Editing a nanobody against a Salinibacter ruber nucleotidyltransferase domain

The starting design was a 120-residue nanobody modelled against a nucleotidyltransferase domain-containing protein from Salinibacter ruber. It lay across a helix and a neighbouring strand of the target.

Target sequence: MTVSATNRSKTPPDTSQFARRIIKRLRGIGVRKIILFGSQVWGEPHSDSDLDVLVVLGDSEDPRTSAEKAALYRRVSRPLRDLQREWPLDLLVHSEGMHRNFRARDSAFVRKVLDEGKVIYDASD

Starting nanobody: EVQLVESGGGLVQPGGSLRLSCTTSTSMKRIYALGWYRQAPGKQRELVASIIGRDFITYADSMKGRFTISRDNARNTVFLEMNNLTTEDTAVYYCNAAADRDDDDDGDYWGQGTQVTVSS

Structure prediction before any mutation:
């Protein structure tokens, strides 16, 4: 019945509980760091926007091809697939080298993610 | 298995303050989510405050500005500082933790609770 599907999509989950589920799904794949950012984190309480998530993978070689970039992305997106049905994720996936390059760009976006994003997981902590 | 022990509850007058403590039996490095919940008589257990990861802190709307969650990783302790208390804050307060384990058993853990009573 299509009515049931409509009801399942109406309310986004609590961000703190959703963050716990993200960590639980990703803890075994070699994650270095997970950062939440964007409107859901920066105080826009009634946004229906995606949850913005940056995942930094440890022990991964920097991708050199589109196929390698896609594989890096899938390594993170596959464990999160059922969560995406409940709340769409805007997922950004970095190797450590990609993350170093990201930090080095020092744009307004980069600074906002790094200074105002919420680190929900860090393997070095 | 993670054990959580709350302390710091008690009787306090309206407008007063309390600080709750929760000590964990394992290193904070293994704990990726910490929280305080409360349950008043006849009510469901409700979130008060949580810390997820390093710095993602959430408060229930009614606690904003009055309550502060924090932690001391060296002492394996999470705190709840409660200010400007009212009789509506009377409840048993529970510490909660989610731990990152090497095996697949990755459950939530709860303390036994500490009573907070706000009475004039």
């Amino acid at each position: 019945m299509t009515v049931s599907a409509t009801n399942r999509s109406k309310t986004p989950p609590d961000t703190s509980q959703f963050a716990r589920r993200i960590i639980k799904r990703l803890r075994g794949i070699g994650v270095r760091k997970i950062i939440l950012f964007g409107s859901q984190v920066w105080g826009e309480p009634h946004s229906d926007s995606d949850l913005d998530v940056l995942v930094v993978l440890g022990d991964s070689e920097d991708p050199r091809t589109s196929a390698e970039k896609a594989a890096l992305y899938r390594r993170v997106s596959r464990p999160l697939r059922d969560l995406q049905r409940e709340w769409p994720l805007d997922l950004l996936v970095h190797s450590e080298g990609m993350h170093r390059n990201f930090r080095a760009r020092d744009s307004a976006f980069v600074r906002k993610v790094l200074d105002e994003g919420k680190v929900i997981y860090d393997a070095s902590d | 298995e993670v054990q959580l022990v709350e302390s710091g509850g008690g009787l306090v007058q309206p407008g007063g303050s309390l600080r709750l403590s929760c000590t964990t039996s394992t290193s904070m490095k293994r704990i990726y989510a910490l929280g305080w919940y409360r349950q008043a008589p006849g009510k469901q257990r409700e979130l008060v405050a949580s810390i997820i990861g390093r710095d993602f802190i959430t408060y229930a709307d009614s606690m904003k500005g009055r309550f502060t969650i924090s932690r001391d990783n060296a002492r394996n302790t999470v705190f709840l500082e409660m200010n400007n208390l009212t009789t509506e804050d009377t409840a048993v307060y529970y510490c909660n933790a989610a731990a990152d384990r090497d095996d697949d058993d990755d459950g939530d853990y709860w303390g036994q609770g500490t009573q907070v009573t706000v009475s004039s």

Residues are numbered sequentially along each chain, without an antibody numbering scheme. All structures and effects on binding described here were computed, not measured.

The binder's CDR2 ran along the strand, where its Gly53, Arg54 and Asp55 formed main-chain hydrogen bonds with target Val119 or Ile120. Binder Ile52 and Phe56 packed against both helix and strand. The helix also presented positive charges to the acidic CDR3: target Arg20 paired with binder Asp108, and target Arg27 with binder Asp100 and Asp106. Each step edited the best nanobody so far, called the incumbent, and was compared with it.

1. The edits p.Lys29Asn + p.Tyr32Gln were predicted to diminish binding greatly. In the starting CDR1, Lys29 had rested against target Asp125 and Tyr32 against target Ile23. The variant could not be placed reliably on the target, so the loss of that packing was only a possible cause. The starting design remained the incumbent.

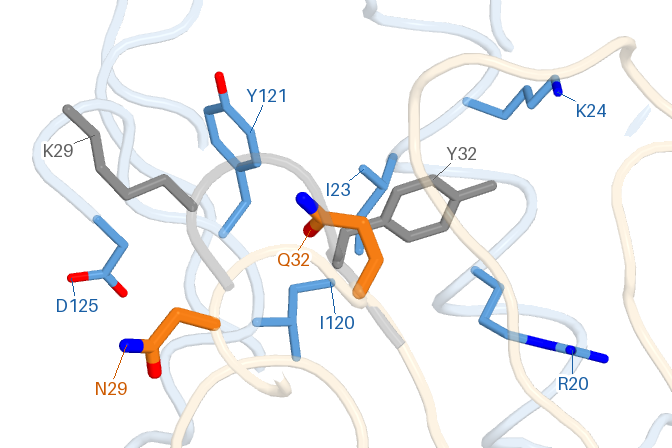
The edits p.Lys29Asn + p.Tyr32Gln near target Ile23, Tyr121 and Asp125, with old side chains gray, new ones orange and target residues blue. The close-ups each come from a single predicted structure, whose polar contacts are dashed; the text counts only contacts that most of the models share.

2. Predicted binding diminished with p.Ser50Phe + p.Asp100Gly, and neither edit was kept. Binder Ser50 had only grazed target Ser16, while binder Asp100 had formed a salt bridge with target Arg27. No dependable model emerged to show whether the bulky ring or the missing charge was responsible.

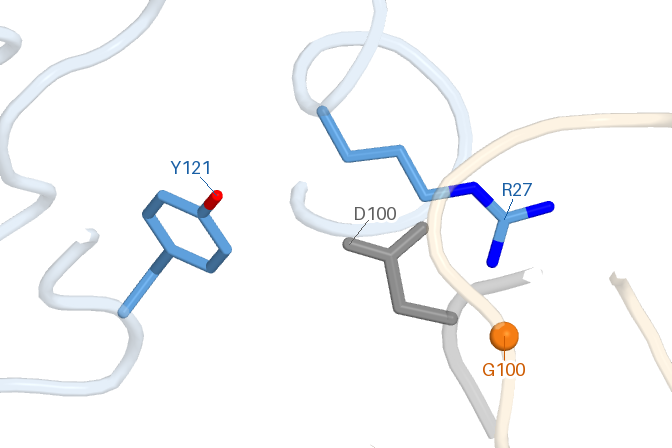
The edit p.Asp100Gly beside target Arg27 and Tyr121.

3. Together, p.Ile52Tyr + p.Gly53Leu + p.Asp55Trp were predicted to diminish binding severely and were discarded. Binder Ile52 had fitted among target Ser16, Ala19, Arg20 and Ile120, while the other edited residues had hydrogen-bonded to the target strand. Larger side chains may have crowded this close approach, although the variant's placement was too uncertain to tell.

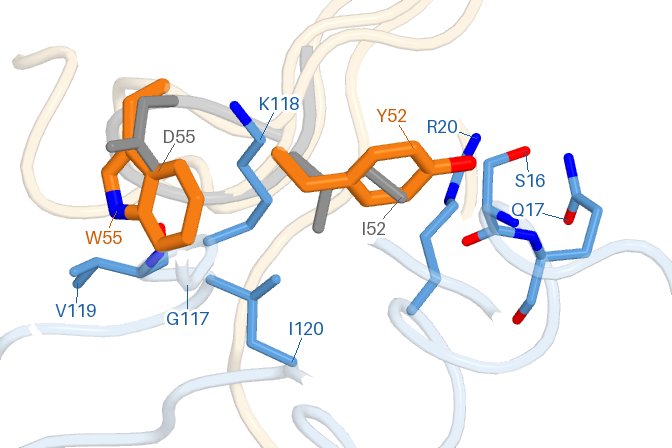
The edits p.Ile52Tyr + p.Asp55Trp laid onto the earlier pose, with target Ser16, Arg20, Lys118 and Ile120.

4. The combination p.Tyr32Asn + p.Ile52Lys + p.Arg54Ile sharply diminished predicted binding, leaving the incumbent in place. Again the complex could not be modelled with confidence. Plausibly, binder Lys52 brought an unwelcome positive charge near target Arg20, and isoleucine could not replace the salt bridges from binder Arg54 to target Asp122 and Asp125.

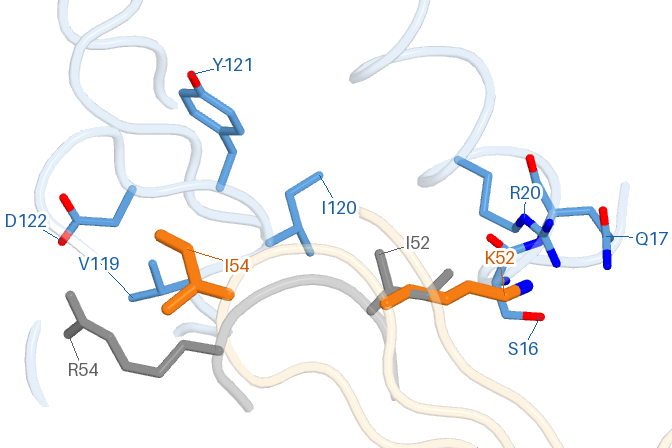
The edits p.Ile52Lys + p.Arg54Ile laid onto the earlier pose, with target Arg20, Ile120 and Asp122.

5. With p.Tyr32Leu + p.Ile52Leu + p.Thr58Ser, binding was predicted to diminish, and the variant was set aside. Both new leucines touched target Ile23, but binder Ser58 scarcely reached target Ser16, against which threonine had packed. Binder Phe56 also lost contact with target Ala19, and binder Asn96 its hydrogen bond to target Arg20, suggesting a poorer overall fit.

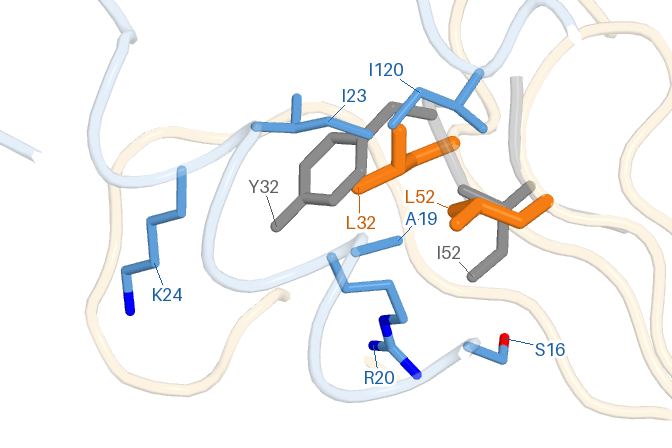
The edits p.Tyr32Leu + p.Ile52Leu among target Ala19, Arg20, Ile23 and Ile120.

6. The pair p.Ile52Val + p.Thr58Val was predicted to boost binding and gave a new incumbent. Binder Val52 kept the packing partners of isoleucine, and binder Val58 still lay against target Ser16. Nearby, binder Ser50 gained a hydrogen bond to target Arg20. Valine preserves the beta-branched shape of both original residues, which may have allowed a small adjustment without loss of packing.

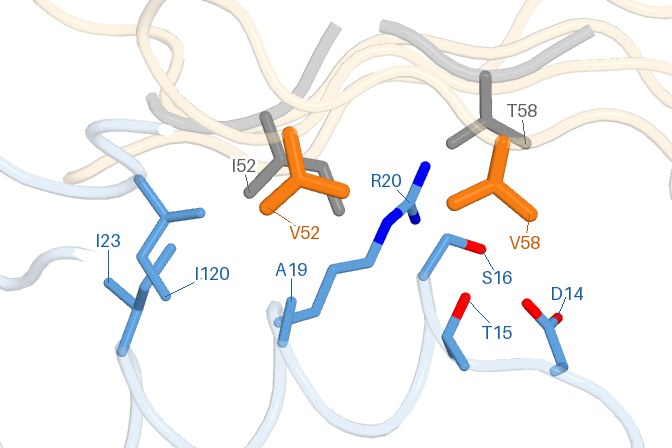
The edits p.Ile52Val + p.Thr58Val with target Ser16, Ala19, Arg20 and Ile120.

7. On its own, p.Ser50Asp was predicted to boost binding greatly, and it was carried forward. Serine had offered target Arg20 a hydrogen bond, whereas aspartate formed a salt bridge with it and also packed against and hydrogen-bonded to target Ser16. Binder Phe56 gained contact with that serine too. The short carboxylate apparently suited a site where a hydroxyl and a positive charge lay one helical turn apart.

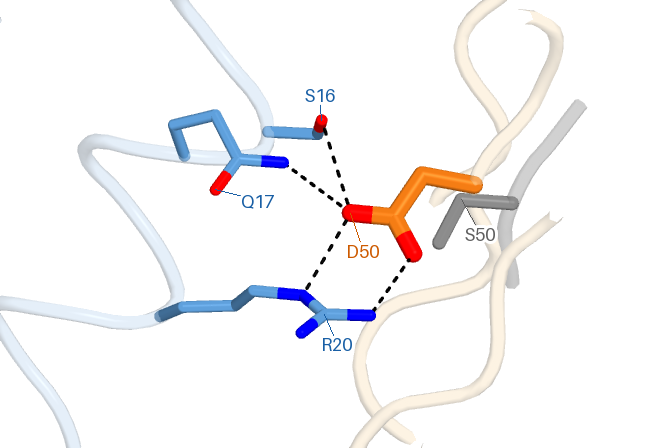
The edit p.Ser50Asp beside target Ser16, Gln17 and Arg20.

8. Introducing p.Arg54Trp + p.Asp55Leu diminished predicted binding steeply, so the incumbent stood. Binder Trp54 leaned on target Asp125 but lacked arginine's salt bridges to it and to target Asp122. Binder Leu55 gave up the packing against target Lys118, and both positions lost their hydrogen bonds to target Val119. Hydrophobic bulk seemed a poor substitute for polar pairing along this strand.

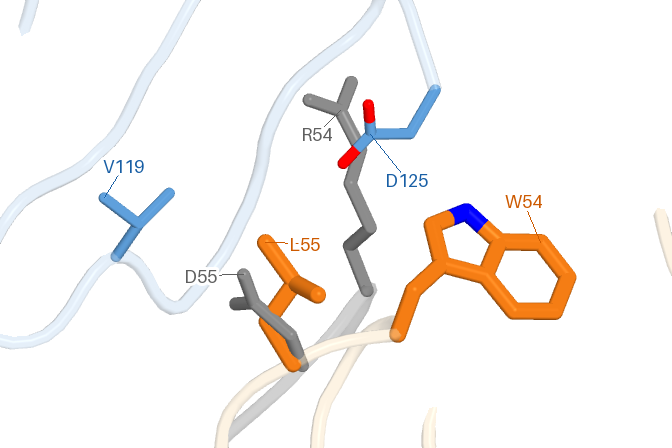
The edits p.Arg54Trp + p.Asp55Leu near target Val119 and Asp125, with the old binder laid onto the new pose.

9. The set p.Tyr32Arg + p.Gly35Ala + p.Asp100Ser was predicted to diminish binding markedly and was dropped. Binder residue 32 exchanged target Ile23 for Tyr121, and binder residue 35 still only brushed target Arg20. Binder Ser100 lost the salt bridge to target Arg27 and found no stable partner. Adding a positive charge while removing a negative one probably suited the basic helix poorly.

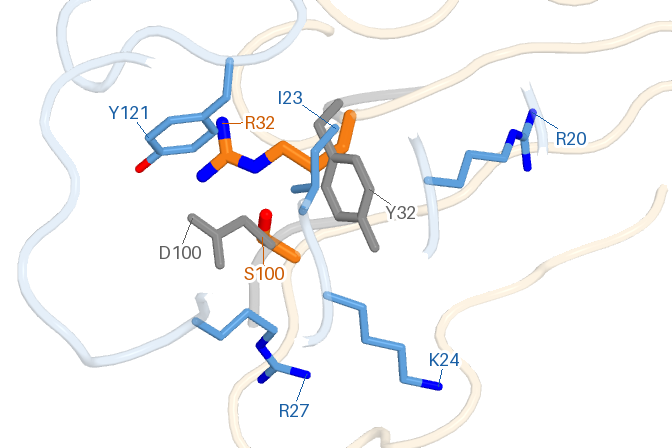
The edits p.Tyr32Arg + p.Asp100Ser with target Ile23, Arg27 and Tyr121.

10. The edits p.Met28Leu + p.Phe56Leu + p.Asp100Phe boosted predicted binding, and all entered the incumbent. Binder Phe100 traded a salt bridge for packing against target Ile23, Lys24 and Arg27. Lysine and arginine have long hydrocarbon stems on which a ring can rest. The smaller binder Leu56 retained contact with target Thr15, Lys118 and Ile120, while binder residue 28 still made no lasting contact. Binder Asp55 also regained a main-chain hydrogen bond to target Val119. No single edit could be credited.

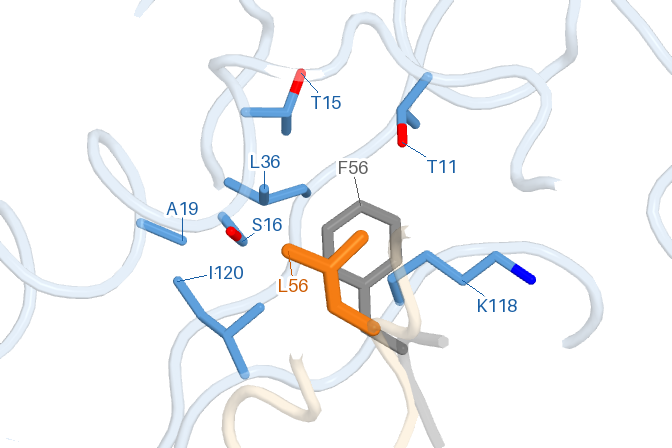
The edit p.Phe56Leu among target Thr15, Leu36, Lys118 and Ile120.

11. With p.Gly53Arg + p.Gly107Asp, binding was predicted to diminish greatly, and both glycines were retained. Binder Arg53 packed against target Ile120 and Tyr121, where glycine had only skimmed the strand, but binder Val52 lost contact with target Arg20. Binder Asp107 lost glycine's faint contact with target Lys24. A side chain at position 53 may have pushed CDR2 away from the helix.

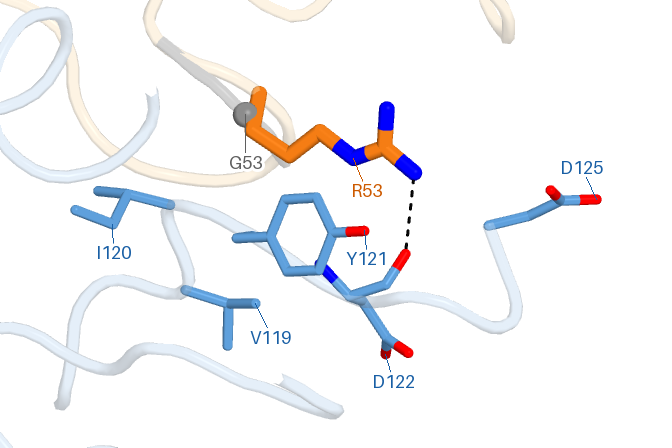
The edit p.Gly53Arg beside target Val119, Ile120 and Tyr121.

12. Combining p.Asp50Ser + p.Tyr59Arg + p.Arg101Lys strongly diminished predicted binding, and the incumbent was unchanged. Binder Lys101 preserved a backbone hydrogen bond with target Arg27, while binder Arg59 lost only a glancing contact with target Asn7. Binder Ser50, however, gave up the salt bridge to target Arg20 and the hydrogen bond to target Ser16, and the nanobody shifted. That reversal of step 7 was the likeliest cause.

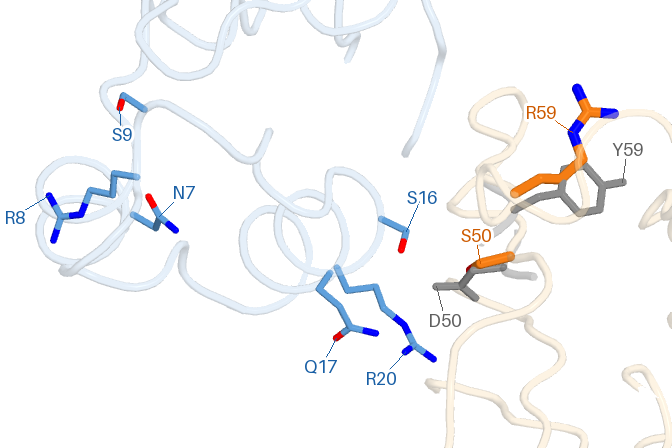
The edits p.Asp50Ser + p.Tyr59Arg with target Asn7, Ser16 and Arg20.

13. The pair p.Asp50Ser + p.Phe100Tyr was predicted to diminish binding severely and was not adopted. Binder Ser50 hardly reached target Ser16 and Arg20. Binder Tyr100 lay against target Tyr121 instead of the helix patch that phenylalanine had covered. Because the aspartate was removed at the same time, any cost of tyrosine's hydroxyl could not be separated out.

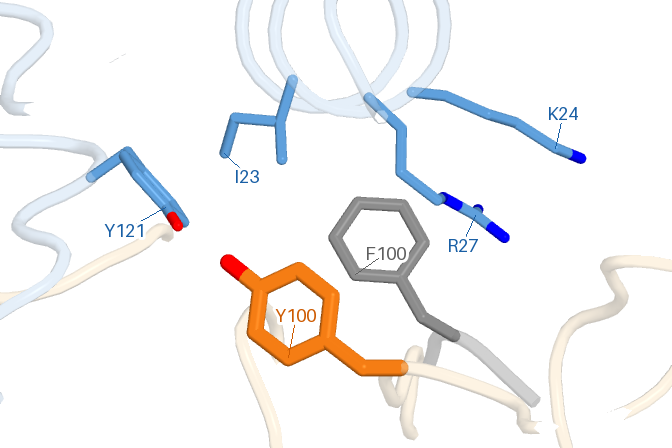
The edit p.Phe100Tyr with target Ile23, Lys24, Arg27 and Tyr121.

14. The single edit p.Tyr32Glu diminished predicted binding, so tyrosine stayed. Glutamate touched target Ile23 and Tyr121 but lost the ring's packing against target Arg20 and formed no salt bridge in return. Binder Phe100 gained contact with that arginine while losing target Arg27. Even beside a basic helix, this position appeared to prefer an aromatic surface to a negative charge.

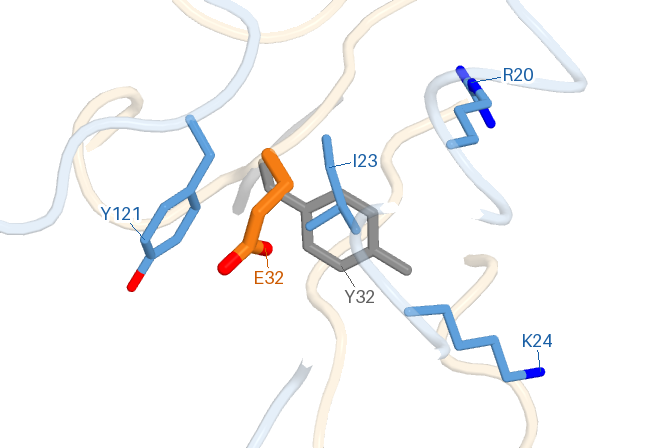
The edit p.Tyr32Glu near target Arg20, Ile23 and Tyr121.

15. Together, p.Gly53Ala + p.Asp108Glu were predicted to diminish binding sharply and were rejected. Binder Glu108 kept the salt bridge to target Arg20. Binder Ala53 pressed on target Ile120, and binder Val52 again parted from target Arg20. The resemblance to step 11 suggested that even a methyl group was too much at position 53, though neither step tested that position alone.

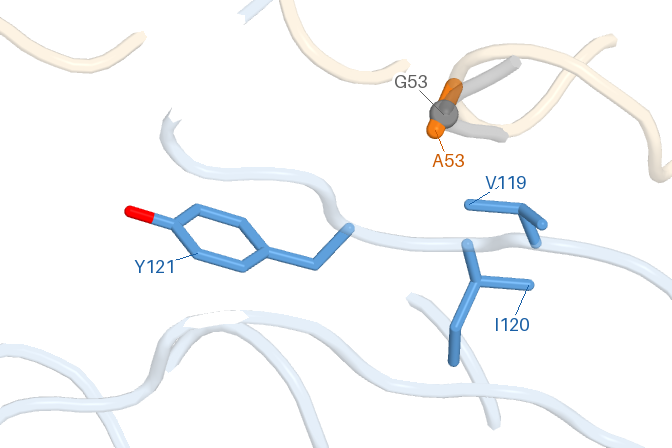
The edit p.Gly53Ala beside target Val119, Ile120 and Tyr121.

16. The edits p.Arg54Tyr + p.Phe100Asn greatly diminished predicted binding, and the incumbent held. Binder Tyr54 kept the main-chain hydrogen bond to target Val119 and hydrogen-bonded to target Asp125, but a neutral ring could not supply arginine's salt bridges. Binder Asn100 made only marginal contact with target Arg27 and Tyr121, in place of phenylalanine's packing along the helix. Either loss could have contributed.

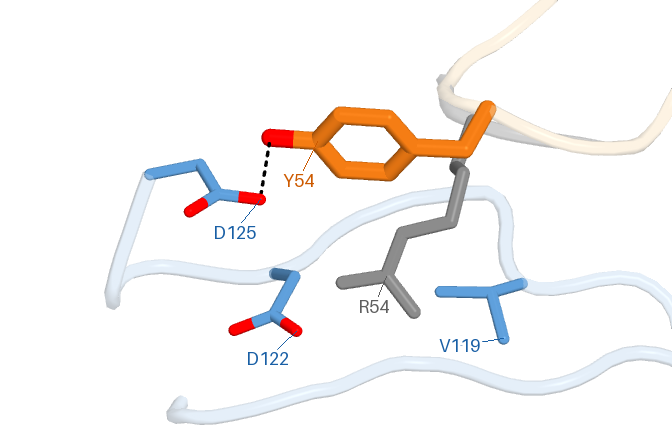
The edit p.Arg54Tyr with target Val119, Asp122 and Asp125.

17. The reversion p.Val58Thr was predicted to diminish binding greatly, and valine was kept. Valine had packed against target Pro13 and Ser16, whereas threonine retained only the serine. The nanobody shifted, losing the hydrogen bonds from binder Tyr37 to target Gln17 and from binder Asn96 to target Arg20. Threonine has a hydroxyl where valine has a methyl group, so nonpolar contact with the proline probably helped to seat the binder.

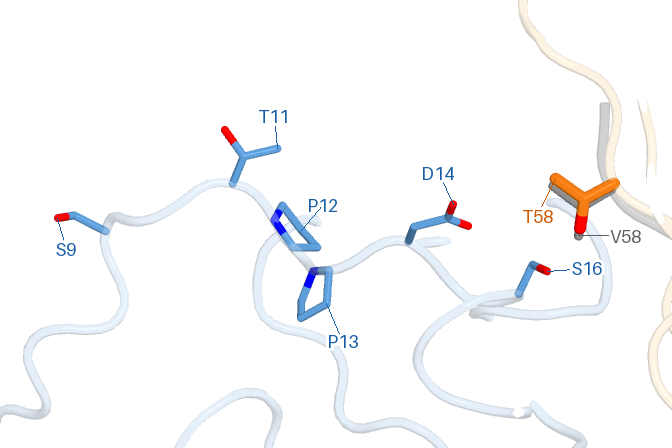
The edit p.Val58Thr near target Pro13, Asp14 and Ser16.

The best design was the incumbent from step 10, which carried p.Met28Leu + p.Ser50Asp + p.Ile52Val + p.Phe56Leu + p.Thr58Val + p.Asp100Phe. Its interface was modelled with confidence, and it was predicted to bind far better than the starting design.

Final nanobody: EVQLVESGGGLVQPGGSLRLSCTTSTSLKRIYALGWYRQAPGKQRELVADIVGRDLIVYADSMKGRFTISRDNARNTVFLEMNNLTTEDTAVYYCNAAAFRDDDDDGDYWGQGTQVTVSS

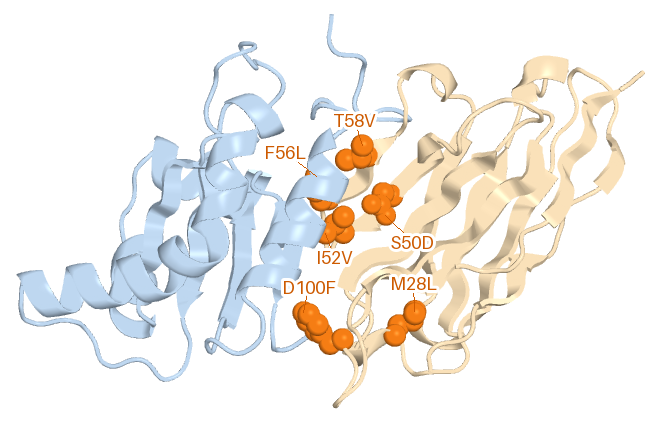
The whole final complex, with the target pale blue, the binder pale orange and side chains that differ from the start as orange spheres.

Against the target helix, the predictions favored a mixture of negative charge and nonpolar packing. Target Arg20 was central, held by binder Asp50, Asn96 and Asp108. Single edits gave the clearest support to a short acid at binder position 50, valine over threonine at 58, and tyrosine over glutamate at 32. Binder Val52, Leu56 and Phe100 supplied further hydrophobic packing, although they arrived alongside other edits and their separate contributions remained uncertain.

Along the target strand, the predictions favored a CDR2 that lay close enough to pair main chains, with glycine at binder position 53, aspartate at 55, and a positively charged arginine at 54 facing target Asp122 and Asp125. They weighed against adding a side chain at position 53, placing bulky neutral residues at 54 and 55, or bringing more positive charge toward the basic helix, though each of these cautions rested on combined edits.